Student: The target is the ribonuclease toxin immunity protein CdiI from Bacillaceae: MDFKKLNERSNDYIIDLYFEYIGKINFLTALEEFSHGSGFGILDAGCEFAQNFKNWEDGYFGDNGVQILFSPPLVEQDESFVINADDFFRGIERAITRFGFNHLQCEEHLKHIREKVK

The starting minibinder is: NEELVSPEIREEIKKRAKEILLERFGVISNWDVRQLVREASRQYVRNGGGDPIEALEEVVIALYGPQ

In silico complex, binder last:
Amino acid sequence: MDFKKLNERSNDYIIDLYFEYIGKINFLTALEEFSHGSGFGILDAGCEFAQNFKNWEDGYFGDNGVQILFSPPLVEQDESFVINADDFFRGIERAITRFGFNHLQCEEHLKHIREKVK
Amino acid sequence: NEELVSPEIREEIKKRAKEILLERFGVISNWDVRQLVREASRQYVRNGGGDPIEALEEVVIALYGPQ
Repeated sequence: MDFKKLNERSNDYIIDLYFEYIGKINFLTALEEFSHGSGFGILDAGCEFAQNFKNWEDGYFGDNGVQILFSPPLVEQDESFVINADDFFRGIERAITRFGFNHLQCEEHLKHIREKVK
Repeated sequence: NEELVSPEIREEIKKRAKEILLERFGVISNWDVRQLVREASRQYVRNGGGDPIEALEEVVIALYGPQ
């Protein structure tokens, strides 16, 4: 996948690009963070949950969803995308399959993530 | 949304956060800077203002331990 013209890409493309960037090695760690209601990032990409922000904080983006962030030099300028919870969750399911994890081994994380991400 | 931390204070925190991360870990991750700035900003607000660098140093100790 490439990081060009992200504003022309679908939400699913953005979500899949985020998971490809963090990679298989970081995936289970990311699921653990999500299950506790926290976002996850490394280097120049990350995601944050709406519930993690107070409305006075820099970066607040509303009461719902997930914000995916990309930073230079991965992209030419800071880019952010607000994704609804259902799209993000389906993106997690795609990543489990893509990385070759067993959905059963991720079952408890997925249950908690469903409860945390709105 | 009201901003409780001015852009000038955020930039001061950010500059010092980058120095600390480089000193402790030898590399500056944009994600780590973002998280540290957010946590330090929260601490600054909890302190009721004052020195933002002291707030940052409190957070650094809590997250990474004393140097």

Tutor: All structures and binding changes here are computed predictions, not measurements.

Student: How does the binder's Glu3Asn variant compare with the starting design?

Tutor: It is predicted to bind about as well. Neither side chain holds a steady contact from this loop position, and the swap is not kept.

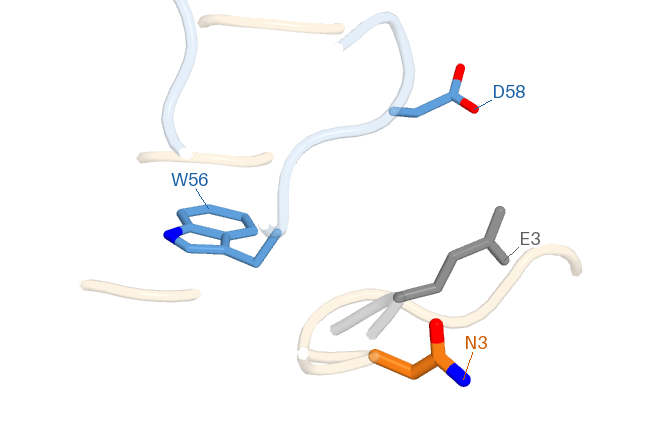
Glu3Asn near target Trp56 and Asp58, with the old side chain gray, the new orange and target residues blue. The close-ups each come from a single predicted structure, whose polar contacts are dashed; a bond that most other predictions lack is treated as absent in the text.

Student: Is Leu4Pro beneficial?

Tutor: No, it is predicted to be inconsequential. Proline rests against target Trp56 as leucine does, so the starting design stays.

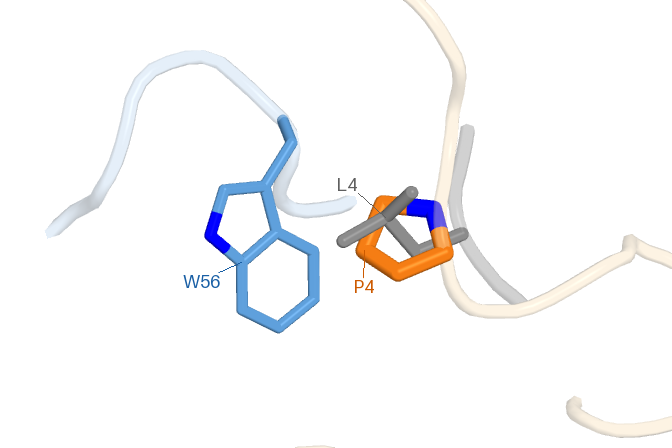
Leu4Pro with target Trp56.

Student: Are Glu3Asn and Leu4Pro neutral together?

Tutor: No, the pair is predicted to help, and becomes the best design so far. Asn3 now joins Pro4 against target Trp56. Proline restricts the backbone, which may position its neighbour and explain why neither swap helps alone.

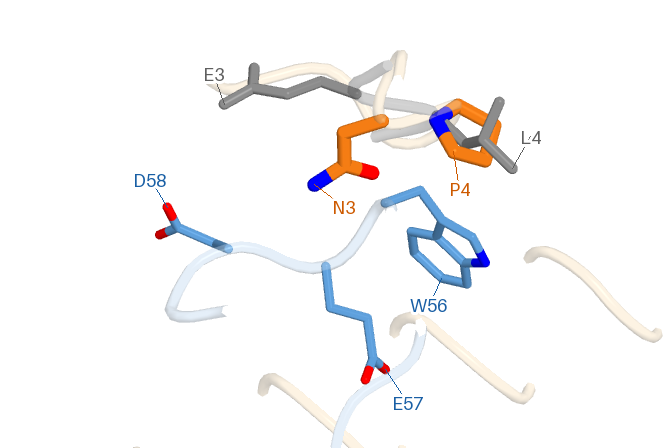
Glu3Asn and Leu4Pro with target Trp56, Glu57 and Asp58.

Student: If I add Gln35Arg, does binding go down?

Tutor: Yes, predicted binding drops. Gln35, on the binder's second helix, grazes target Glu48, whereas arginine finds no steady partner despite its positive charge. Packing on target Ile42, Leu69 and Trp56 is also lost elsewhere.

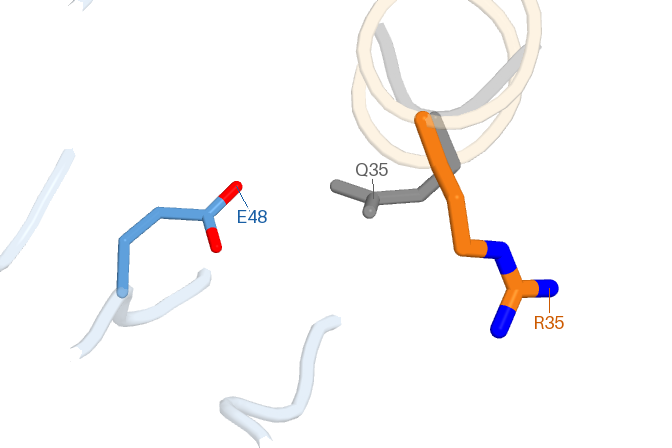
Gln35Arg with target Glu48.

Student: Does a design with Val5Leu, Ser29Gln and Trp31Met gain or lose affinity?

Tutor: It loses predicted affinity. Leu5 reaches target Trp56, and Gln29 keeps serine's contacts. But Trp31 spreads over the target's strands, and methionine gives up Phe40, Ile42, Cys47 and a backbone bond to Leu43 there, while picking up Leu69. Binder Asn30 loses hydrogen bonds too. I suspect the missing ring, though the swaps are not separated.

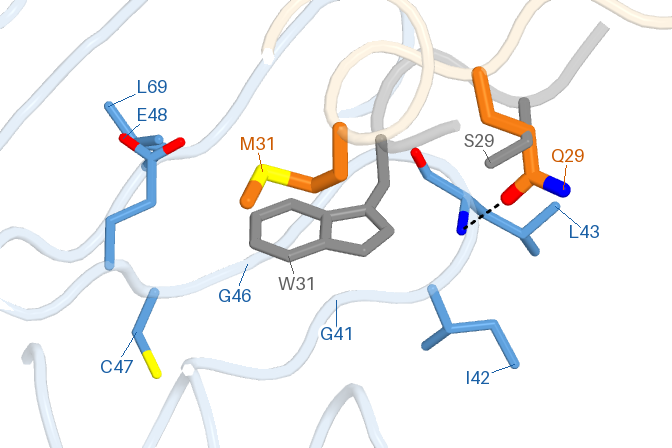
Trp31Met and Ser29Gln with target Gly41, Ile42, Leu43, Gly46 and Glu48.

Student: Do Glu2Leu and Ser29Gln improve binding?

Tutor: No, predicted binding declines sharply. Binder position 2 only brushes target Trp56 either way. Gln29 lacks serine's hydrogen bond to the target's Leu43 backbone, and neighbouring Asn30 loses its own. That may matter, but neither swap is isolated.

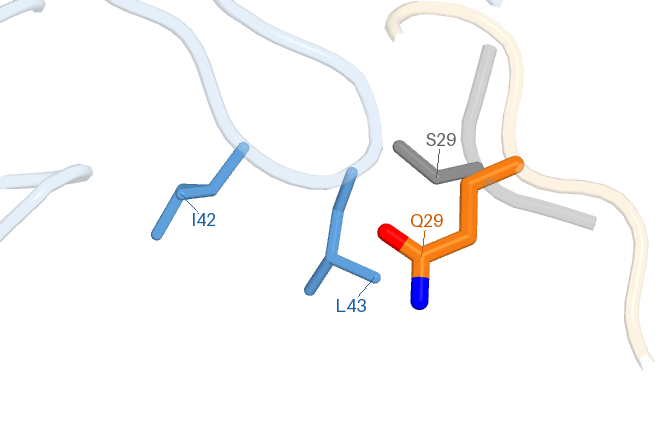
Ser29Gln with target Ile42 and Leu43.

Student: How does Asn30Glu compare with the best design so far?

Tutor: Predicted binding is much the same, and it is not kept. At the start of the second helix, glutamate loses hydrogen bonds to target Asp44 and Pro72, but retains the backbone bond to Leu43 and packing on Ser71. The lost bonds seem dispensable here.

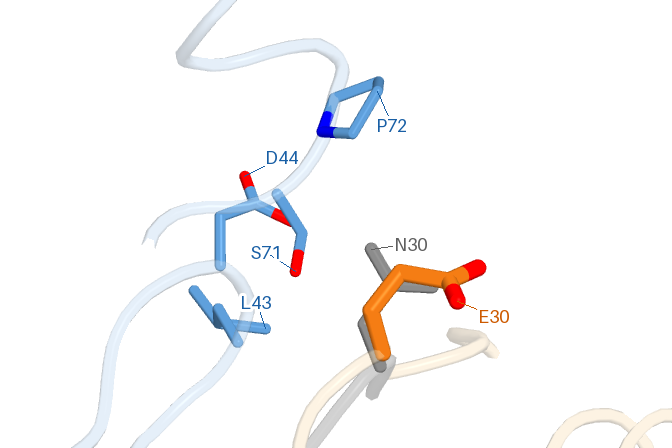
Asn30Glu with target Leu43, Asp44, Ser71 and Pro72.

Student: Are Glu12Lys, Arg42Asn and Glu57Lys in the binder beneficial?

Tutor: Yes, in the prediction, and this becomes the best design so far. Neither lysine has a steady target contact. Arg42 bonds to the target's Asn52 backbone and forms a salt bridge with its Glu57; Asn42 instead lies against Trp56 and hydrogen-bonds to that glutamate. Binder Arg38 takes over the old arginine's bonds. The shorter residue may make room for it, but credit belongs to the set.

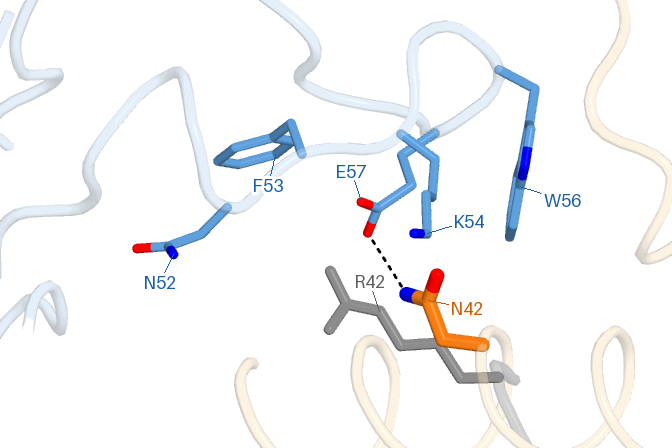
Arg42Asn with target Asn52, Trp56 and Glu57.

Student: Is Arg38Gln neutral?

Tutor: No, it is predicted to be very detrimental. From the second helix, Arg38 bridges target Glu48 and Glu57 and bonds to the Asn52 backbone. Glutamine keeps packing on target Phe53 but loses those links, suggesting that this acidic patch needs a long, positive side chain.

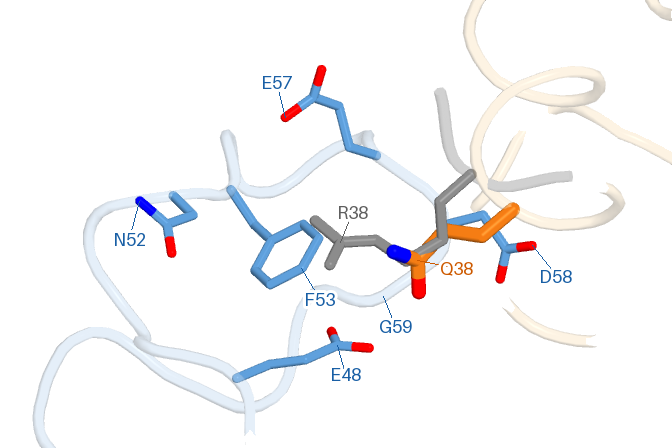
Arg38Gln with target Glu48, Asn52, Phe53 and Glu57.

Student: If I introduce Asn3Glu, Lys12Glu and Asn42Arg, does binding go down?

Tutor: Yes, the predicted fall is steep. Position 12 remains out of contact. Arg42 regains its old bonds but leaves target Trp56, which Glu3 hardly reaches. Binder Arg34 also loses its salt bridge to target Glu48. Any of these losses could contribute.

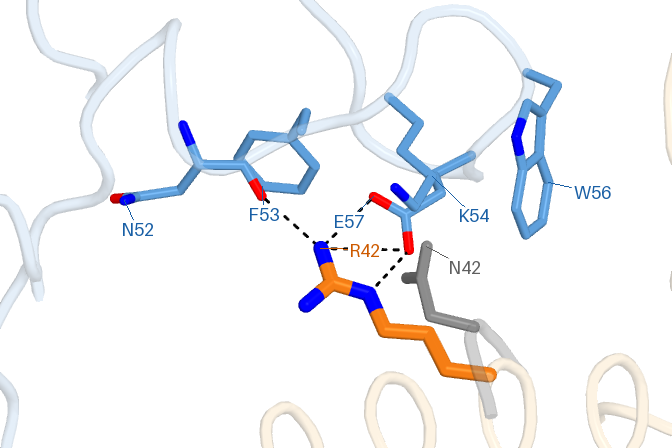
Asn42Arg with target Asn52, Trp56 and Glu57.

Student: Does Trp31Ile gain or lose affinity?

Tutor: It loses a great deal of predicted affinity, and no reliable bound arrangement emerges. Target Gly41 and Gly46 have no side chains, probably leaving room for a broad ring that branched isoleucine cannot replace.

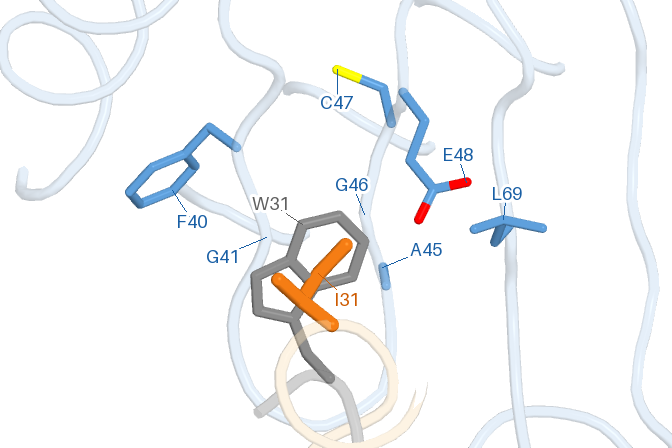
Trp31Ile with target Phe40, Gly41, Gly46, Cys47 and Glu48.

Student: Does Arg34Met improve binding?

Tutor: No, predicted binding declines greatly. Methionine still lies against target Leu69 but loses both the packing and the salt bridge with Glu48. A greasy chain alone seems insufficient at this point on the helix.

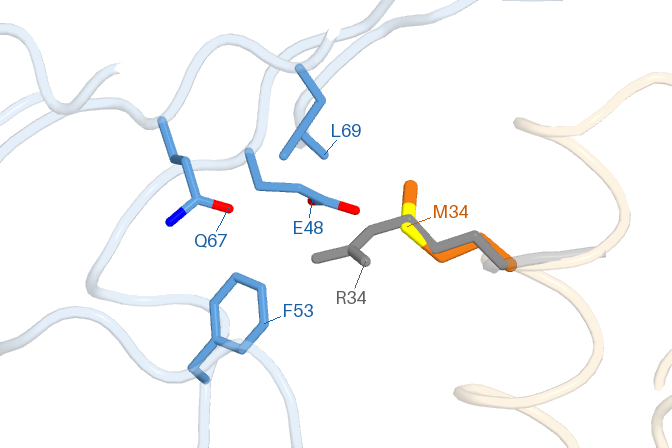
Arg34Met with target Glu48 and Leu69.

Student: How does the Ser29Thr variant bind?

Tutor: Far more weakly, by prediction. In the loop before the second helix, threonine still touches target Leu43 but loses the hydrogen bond to its backbone. The extra methyl may turn the hydroxyl away. Binder Trp31 also slips off target Ile42.

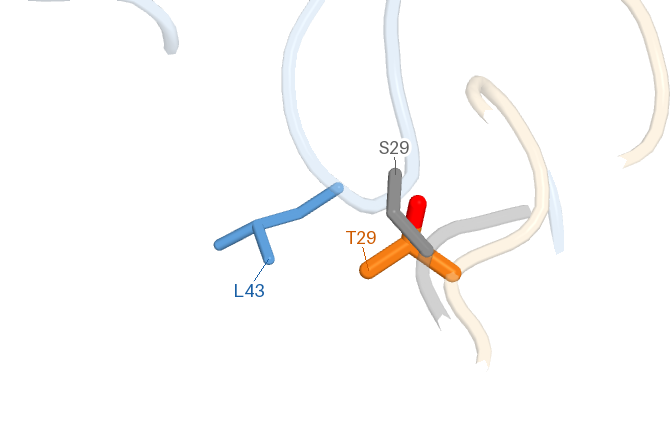
Ser29Thr with target Leu43.

Student: Are Gln35Lys and Asn42Glu beneficial?

Tutor: No, they are predicted to be strongly detrimental. Lys35 loses the hydrogen bond that glutamine now makes to target Glu48. Glu42 gives up asparagine's contacts and puts a negative charge beside target Glu57. Repulsion is plausible, but either swap could be responsible.

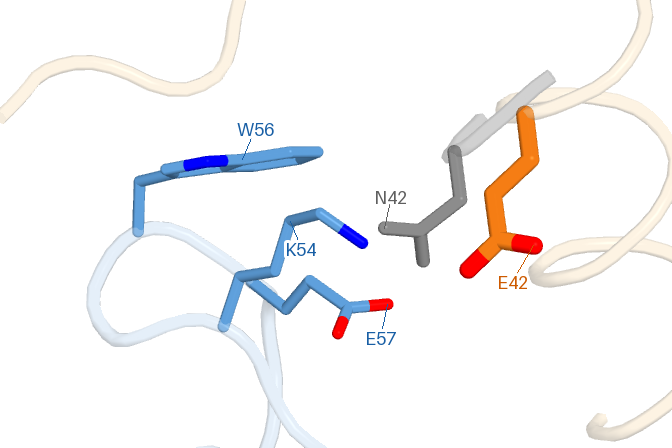
Asn42Glu with target Lys54, Trp56 and Glu57.

Student: Is Asn42Leu neutral?

Tutor: Yes, roughly neutral in the prediction, so Asn42 stays. Leucine trades the hydrogen bond for packing on target Lys54, Trp56 and Glu57. That may offset both the lost bond and binder Arg38's lost bridge to target Glu48.

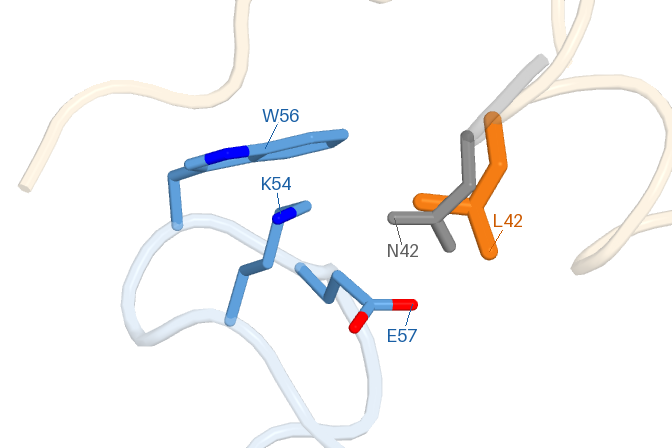
Asn42Leu with target Lys54, Trp56 and Glu57.

Student: With Asn3Ala and Asn42Arg, does binding go down?

Tutor: Yes, predicted binding falls a long way. Alanine scarcely reaches target Trp56, and arginine again leaves it for Asn52 and Glu57. Binder Arg10 also loses its salt bridge to target Asp58. Poorer coverage of Trp56 is a plausible cause, though both designs restoring Arg42 also change position 3.

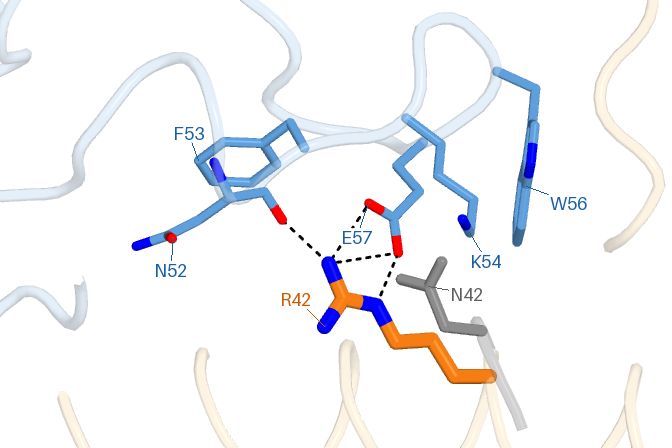
Asn42Arg with target Asn52, Trp56 and Glu57.

Student: Does Gln43Glu gain or lose affinity?

Tutor: It gains predicted affinity and becomes the best design so far. Neither residue at this second-helix position has a steady target contact, so the contacts do not explain the gain.

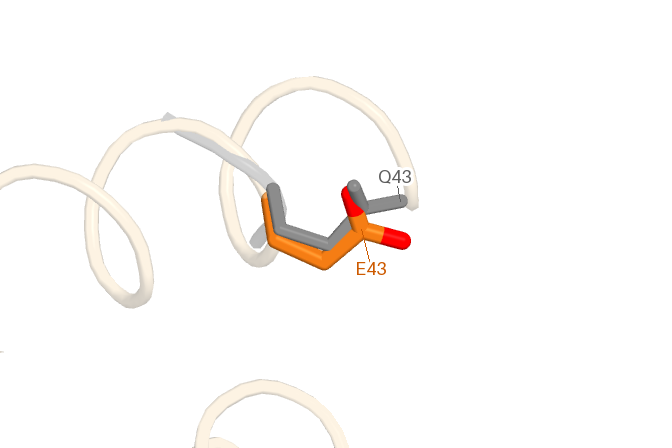
Gln43Glu, with no target residue close enough to draw.

Student: Does Asn30Leu improve binding?

Tutor: No, predicted binding declines sharply. Leucine keeps the backbone bond to target Leu43 but loses hydrogen bonds to Asp44, Ser71 and Pro72, and binder Arg38 and Asn42 lose contacts too. Since glutamate is tolerated, this site may need polarity more than those particular bonds.

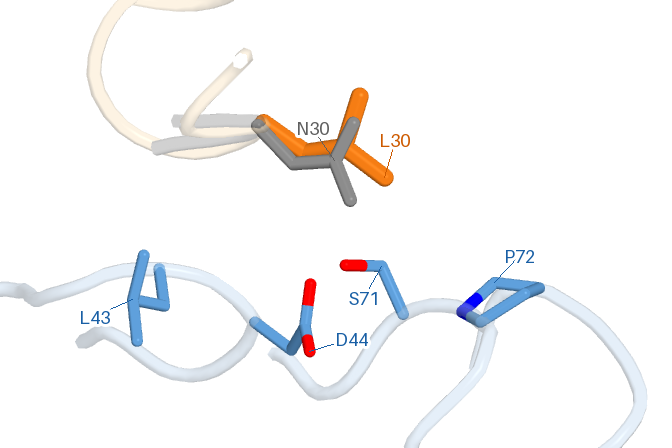
Asn30Leu with target Leu43, Asp44, Ser71 and Pro72.

Student: Which design is best overall?

Tutor: The one carrying Glu3Asn, Leu4Pro, Glu12Lys, Arg42Asn, Gln43Glu and Glu57Lys. It is predicted to bind far better than the start, with a confidently modelled interface: NENPVSPEIREKIKKRAKEILLERFGVISNWDVRQLVREASNEYVRNGGGDPIEALKEVVIALYGPQ

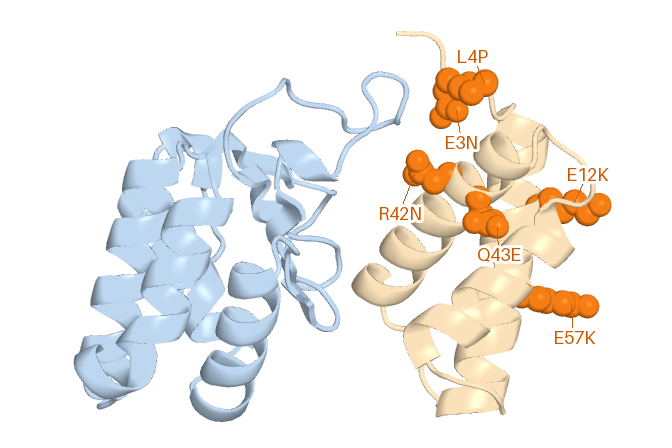
The final complex, with the target pale blue, the binder pale orange and changed side chains as orange spheres.

Student: What does this target want from a binder?

Tutor: The predictions favor a broad aromatic ring at binder position 31, lying over the target's glycine-bearing strands. Beside it they favor small Ser29 and a polar residue at 30, both bonding to the target's Leu43 backbone. Arg34 and Arg38 supply positive charge for target Glu48, with Arg38 also reaching Glu57, while neutral Gln35 adds a hydrogen bond. Around target Trp56, they favor Asn3 and Pro4 together, and an uncharged, medium-sized residue at 42, either asparagine or leucine. Glu43 is favored for reasons the contacts leave open.

They argue against shrinking Trp31, enlarging Ser29, placing leucine at 30 or removing the charge at 34 or 38. Positive charge at 35 also fares poorly, as does either charge at 42, though the evidence at 42 comes only from combined swaps.